# Mutational series of a minibinder against a VanZ-like protein

The target was a VanZ-like domain-containing protein from Sphingomonadaceae.

Target sequence: MLKEKIHWVVETYIRFVEWTAAQTGFEDRLLHVHAGLLILVIAKLVTRRALTSPIPLACVYAGELINEIFDRLHHGRWMPDTTSDVVNTVFWPTVIFIVLRWFGGGSGRRSRSGRRN

The site was mostly helical and rich in nonpolar side chains. It drew on target residues from W19 to K44, including a short loop at G25–E27, together with L51 and a stretch from W92 to G105.

The starting design was a 73-residue minibinder whose placement on the target could not be modelled reliably.

Starting sequence: SVPEEVGRGEFVFGENDAALTTILNELEEGAARVAGKDPEGYRIHRALLRGLRRLRREQRRVLAERIREIRAA

Backbone model:
């Protein structure tokens, strides 16, 4: 039961990834880049955190880790492209976070201005 | 069918395009905050904006070609 549920979730995820690649025509590298950016923004919206918070970035790393685990479970081994896929997925979200957090002129504030109701 | 497949591709691409646009807006605001205050920070924001705008342009080009291929088939 649980093993069947996990297998179903992994296979459904892989079919969705493959379907997305077929629909967009992206090379696998570009698909990983766009997936990372999409996860970053979705995590921002769901957690209601600014991109200067480390939480949306942590979601990208967690999602990439889960993706690689599912990929290994599906293929039964680590793929030769695993390192490239990880780099392509997390590189831009990491750079965006560093730039906004550490070069954004004190943009780490989470509260709004003093107007409160 | 071809219209259905185009519709699904546009939906997925639209989500990615919206995500890139959100990120570009955040970086534009960040660049504005540091303009005149931190030349290095401004330069880094500008460099990242250029890279991400190129990425979005490539994404848009690939989608346009995919749609043409589907409609031609």
């Amino acid at each position: 039961m649980l093993k069947e549920k996990i297998h179903w979730v992994v296979e459904t995820y892989i079919r969705f990834v493959e379907w997305t690649a077929a629909q967009t025509g992206f090379e696998d590298r570009l698909l990983h880049v766009h997936a990372g950016l999409l996860i970053l923004v979705i995590a921002k919206l769901v957690t209601r955190r600014a991109l200067t918070s480390p939480i949306p970035l942590a979601c990208v790393y967690a999602g990439e880790l889960i993706n690689e685990i599912f990929d290994r479970l599906h293929h039964g081994r680590w793929m030769p492209d695993t390192t490239s896929d990880v780099v392509n997925t997390v590189f831009w979200p990491t750079v965006i976070f560093i730039v906004l957090r550490w070069f954004g002129g004190g943009s780490g504030r989470r509260s709004r201005s003093g107007r409160r109701n | 069918s071809v219209p259905e497949e185009v519709g699904r591709g546009e939906f997925v691409f639209g989500e990615n395009d919206a995500a890139l646009t959100t990120i570009l807006n955040e970086l534009e605001e960040g660049a504005a905050r540091v303009a005149g205050k931190d030349p290095e920070g401004y330069r880094i924001h500008r460099a990242l904006l250029r890279g991400l705008r190129r990425l979005r342009r490539e994404q848009r080009r690939v989608l346009a070609e995919r749609i043409r291929e589907i409609r031609a088939a």

All structures and binding outcomes described here were predicted computationally, and none was measured. Each mutant was built on the best design so far, called the incumbent, and compared with it.

## 1. G41→A

The predicted effect of G41→A on binding was neutral. Alanine generally suits a helix better than glycine, but this change in binder helix 2 left the placement on the target unresolved, so there were no dependable contacts to compare. The starting design remained the incumbent.

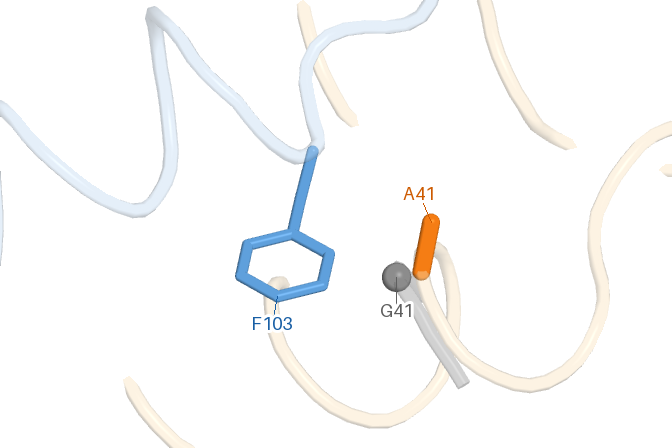
Binder G41→A with target F103, showing the old side chain in gray, the new one in orange and the target residue in blue. Throughout, dashed lines are the polar contacts of just the one model drawn; only those that persist from model to model count as bonds in the text.

## 2. I23→W

As for I23→W, the binder ended up binding worse in the prediction. The mutation put a bulky indole in place of a branched aliphatic side chain in binder helix 1. Neither version had a trustworthy position on the target, so contacts could not explain the decline. I23 was kept.

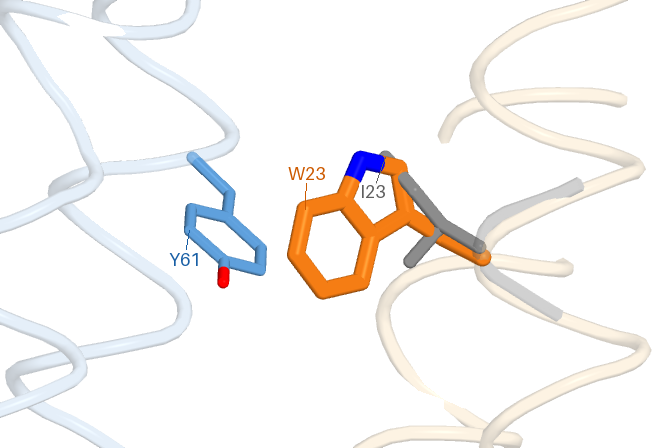
Binder I23→W with target Y61, the old binder being superimposed on the new pose.

## 3. V12→T and R33→P

The mutant combining V12→T and R33→P was predicted to be an impaired binder. Both positions lay in binder helix 1, where threonine added a hydroxyl and proline removed a backbone hydrogen-bond donor. Either might have been costly, but the complex remained uncertain and the two effects could not be separated. Both mutations were dropped.

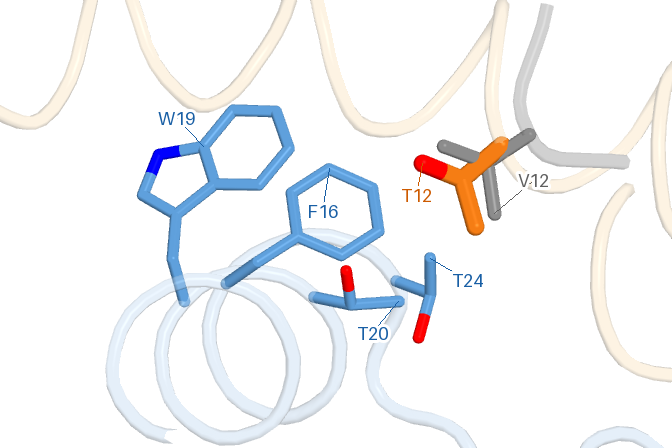
Binder V12→T with target F16, W19, T20 and T24.

## 4. N16→F

In models of the complex, the N16→F mutant bound far more favorably than the incumbent. With asparagine at this helix 1 position, the binder had no settled placement. With phenylalanine it took up a defined one, with the new ring against target T20, F26, H34 and L38.

These residues offered aromatic and aliphatic surfaces, a poor match for a small polar amide. The ring probably supplied a hydrophobic anchor around which the rest of the interface could form. This mutant became the incumbent.

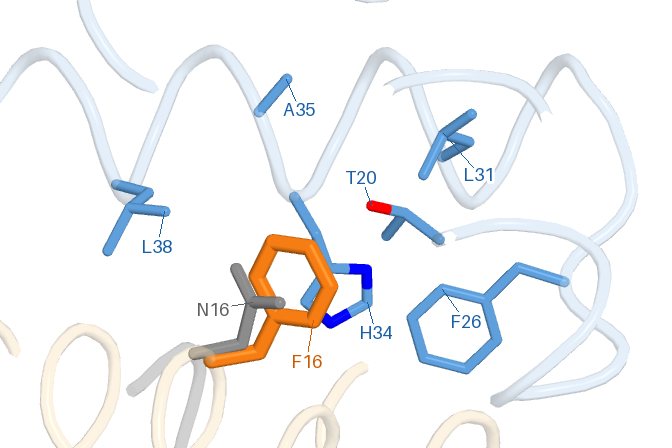
Binder N16→F with target T20, F26, L31, H34, A35 and L38.

## 5. L48→T

Following L48→T, predicted binding was enhanced. In binder helix 2, leucine had rested against target W92, V95, I96 and V99, whereas threonine only grazed W92, V95 and V99. Elsewhere, binder L27 gained packing against target V99, and binder V62 lost its contact with target L30.

The smaller side chain may have let the neighboring helices settle more comfortably against the target, even though it made less contact itself. T48 was carried forward.

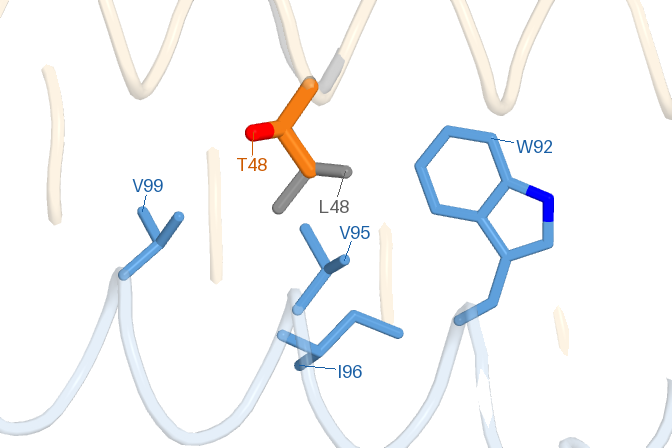
Binder L48→T with target W92, V95, I96 and V99.

## 6. E5→N

For the E5→N mutant, binding was predicted to deteriorate sharply. Neither residue, near the start of binder helix 1, held a persistent contact with the target. The losses appeared elsewhere: the hydrogen bond from binder R8 to target Q23, the packing of binder E58 against target L30, and that of binder R66 against target T24.

The effect therefore seemed indirect, perhaps because glutamate helped organize the binder's own helices or charged side chains. E5 was retained.

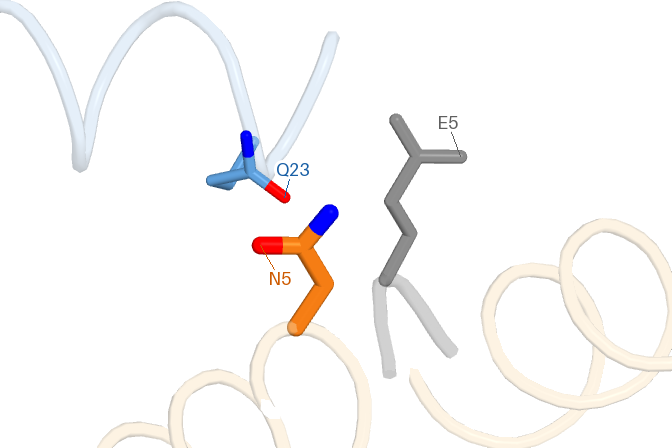
Binder E5→N with target Q23.

## 7. E15→I

The computed effect of E15→I on binding was favorable. Glutamate in binder helix 1 had only brushed target L38, while isoleucine packed against it. Binder T48 also came into fuller contact with target W92.

Replacing a carboxylate beside a leucine with a hydrocarbon side chain probably extended the nonpolar patch around binder F16. I15 joined the incumbent.

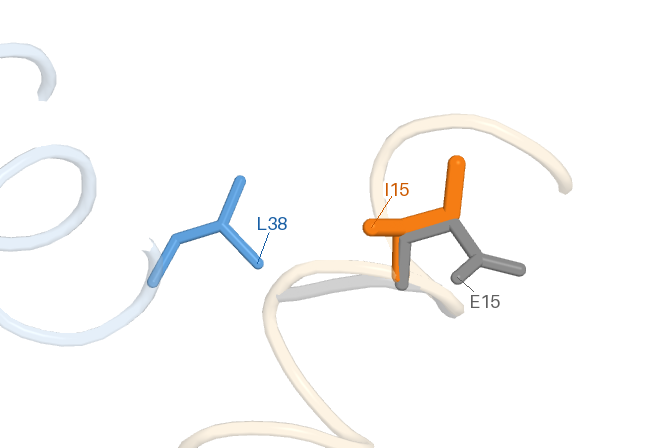
Binder E15→I with target L38.

## 8. I23→V

With I23→V, the modelled binder ended up binding about as well as before. Isoleucine in helix 1 had reached target L37, V41 and I96, and valine, one carbon smaller, kept only I96. The extra reach apparently mattered little. The incumbent kept I23.

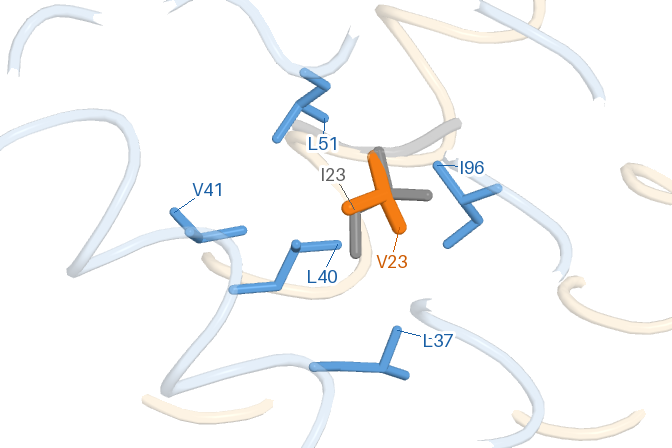
Binder I23→V with target L37, L40, V41, L51 and I96.

## 9. F13→S and R33→L

For the mutant carrying F13→S and R33→L, both in helix 1, the predicted verdict was an improved binder. Serine skimmed target T24 just as phenylalanine had, while leucine gave up arginine's faint contact with target G104 and G105. Binder F16 gained packing against target T24 as binder R66 lost it, and binder Q59 lost a hydrogen bond to target H34.

Removing the ring at position 13 may have let binder F16 sit closer to the target, although this mutant alone could not assign the credit. Both mutations were carried forward.

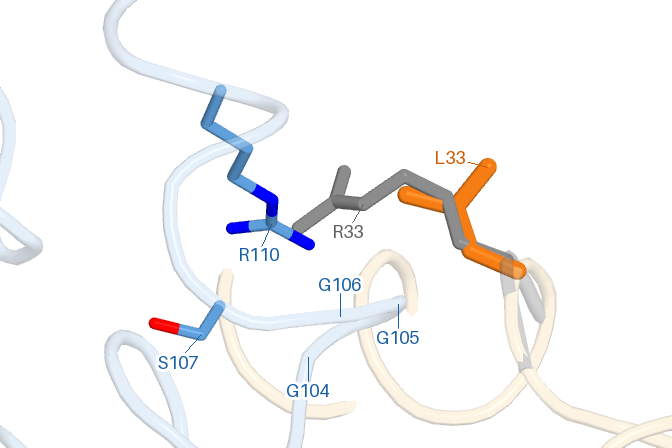
Binder R33→L with target G104, G105, G106, S107 and R110.

## 10. R66→F

In the modelled complex, the R66→F mutant bound less favorably than the incumbent. Arginine in binder helix 2 had hydrogen-bonded to the backbone of target A22 and lain against G25. Phenylalanine covered target Q23, T24 and G25 but could not form that bond. Packing was also lost between binder F16 and target T24, binder E58 and target L30, and binder V62 and target G25.

Backbone carbonyls are often exposed where a helix gives way to a loop, which may explain a preference for a hydrogen-bond donor here. R66 stayed.

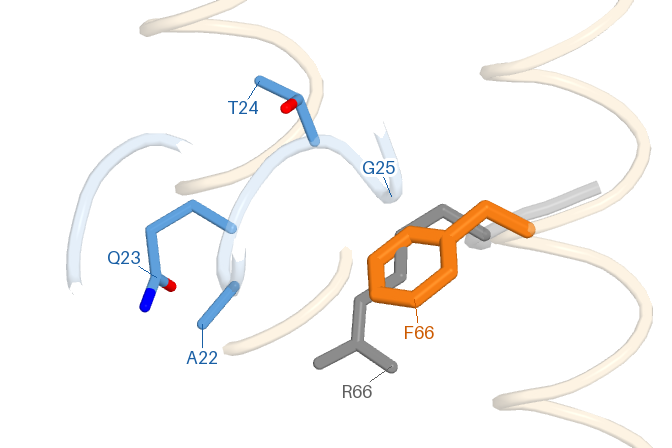
Binder R66→F with target A22, Q23, T24 and G25.

## 11. L27→A

Following L27→A, computed binding was essentially unaltered. Leucine in binder helix 1 had pressed against target V99 and L100, whereas alanine scarcely reached L100. Binder L52 also lost contact with target I96. The contacts did not explain why this thinner packing was tolerated. The mutation was not adopted.

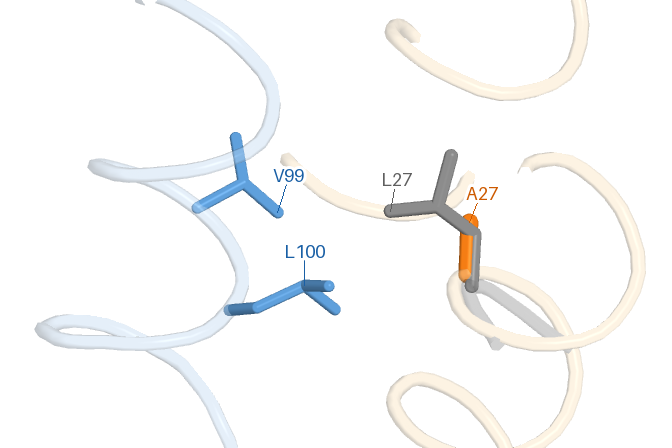
Binder L27→A with target V99 and L100.

## 12. E29→D

For the E29→D mutant, binding was expected to persist largely unchanged. The mutation shortened a side chain in binder helix 1 while preserving its negative charge. Neither version engaged the target consistently, which fitted the outcome. E29 remained.

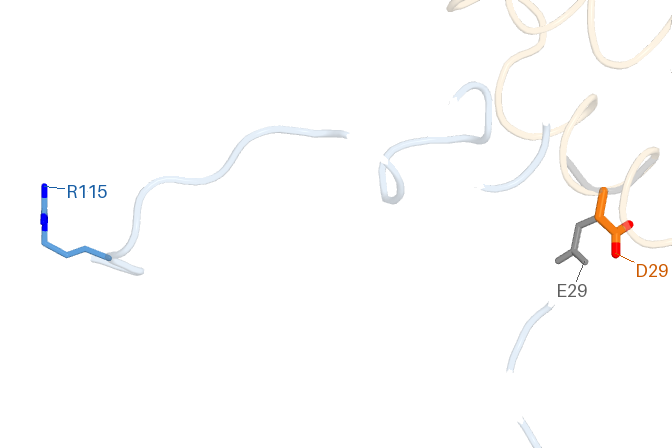
Binder E29→D with target R115.

## 13. G51→P

The modelled effect of G51→P on binding was neutral. Glycine in binder helix 2 had made only glancing contact with target W92. Proline packed against that residue, while binder V62 lost contact with target F26. The added nonpolar contact may have been offset by that loss or by the strain proline usually puts on a helix. G51 was kept.

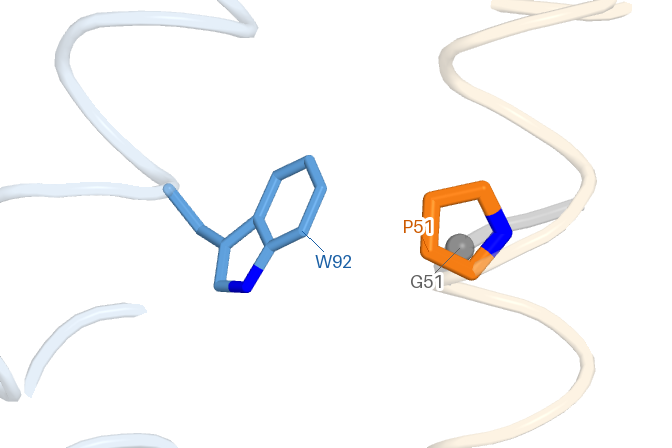
Binder G51→P with target W92.

## 14. L33→R

As for L33→R, the binder was predicted to bind about as well as before. Leucine in helix 1 had no lasting target contact, and the restored arginine formed a hydrogen bond to the backbone of target G104, without evident benefit.

Because this reversion left binder S13 in place, it suggested that F13→S accounted for the gain in mutant 9. The incumbent kept L33.

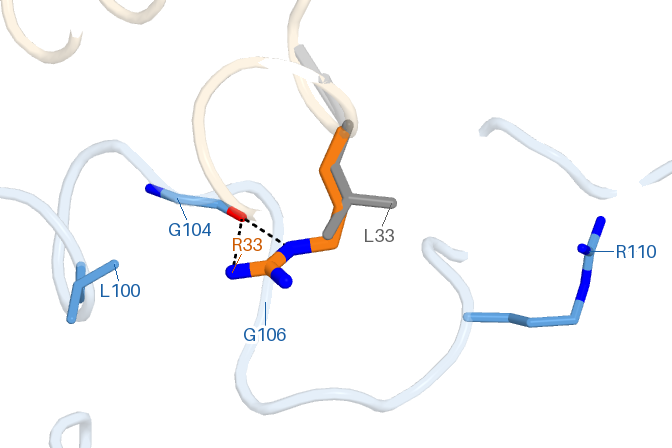
Binder L33→R with target L100, G104, G106 and R110.

## 15. L27→M

The computed verdict on the L27→M mutant was an equivalent binder. Methionine in helix 1 lay against target V99 and L100, as leucine had. Together with the alanine result, this suggested that binder position 27 accepted nonpolar side chains of quite different sizes. L27 was retained.

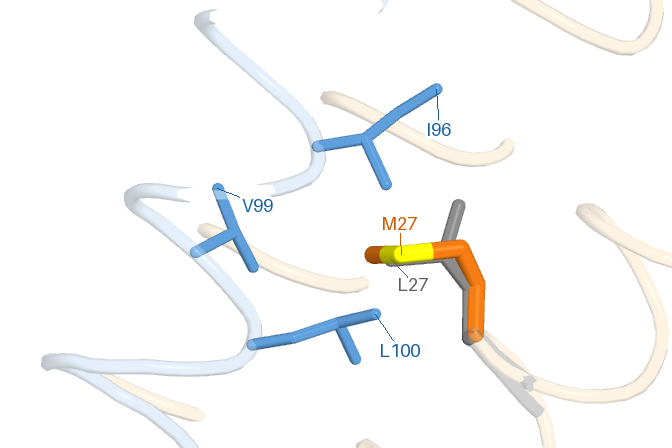
Binder L27→M with target I96, V99 and L100.

## 16. H45→L

In the predicted complex, the H45→L mutant bound about as favorably as the incumbent. Histidine in binder helix 2 had contacted target V99 and F103. Leucine kept only V99, and binder L27 lost its own contact with that residue. Greater hydrophobicity may have compensated for the smaller footprint. The incumbent was unchanged.

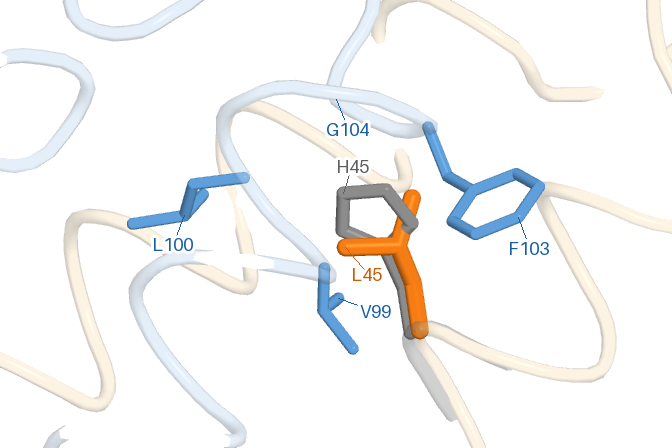
Binder H45→L with target V99, L100, F103 and G104.

## 17. H45→F

Following H45→F, predicted binding stayed about the same. Phenylalanine preserved histidine's contacts with target V99 and F103 and added L100 and G104. However, binder T22 lost packing against target V41, as did binder L27 against target V99. The larger ring seemed to redistribute contact between the binder's helices without a net gain. H45 was kept.

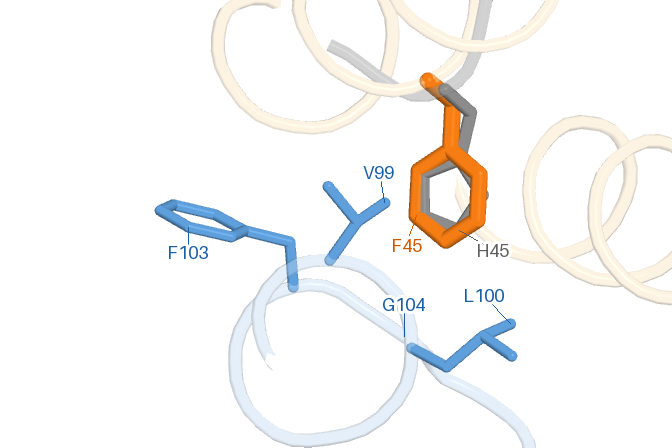
Binder H45→F with target V99, L100, F103 and G104.

## Final design

The best design overall was mutant 9, which carried F13→S, E15→I, N16→F, R33→L and L48→T. It was predicted to bind far better than the starting design, and its interface was modelled with confidence.

Final sequence: SVPEEVGRGEFVSGIFDAALTTILNELEEGAALVAGKDPEGYRIHRATLRGLRRLRREQRRVLAERIREIRAA

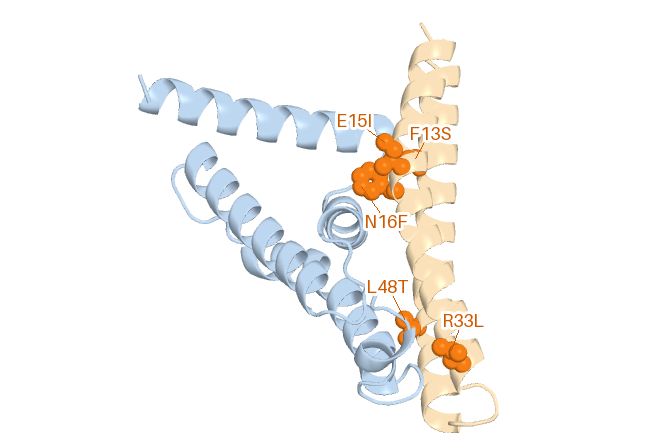
The whole final complex, with the target in pale blue, the binder in pale orange and the side chains that differ from the start as orange spheres.

## What this target wants from a binder

Above all, the predictions favored an aromatic anchor at binder position 16, set among target T20, T24, F26, H34 and L38. They also favored an aliphatic residue at binder position 15 against target L38, threonine over leucine at position 48 and, by inference, a small residue at position 13.

Further packing came from binder V12 against target W19, Q23 and T24, binder L55 against target V33 and H34, and binder I23, L27, I44, H45 and L52 along the target's W92–F103 helix. Polar contacts bordered this surface. Binder R8 and R66 hydrogen-bonded to target Q23 and the A22 backbone, respectively, while binder E26 and E58 formed salt bridges with target K44 and R29. Of these polar binder residues, only R66 was mutated.

The predictions tolerated the substitutions tried at binder positions 27, 29, 45 and 51, as well as valine at 23, and added contact alone did not ensure a gain. They disfavored replacing the hydrogen-bond donor at 66 with phenylalanine and strongly disfavored exchanging E5 for asparagine, despite its lack of a stable target contact. Tryptophan at 23 and the pairing of threonine at 12 with proline at 33 were also disfavored, though both were assessed while the binder's placement was still uncertain.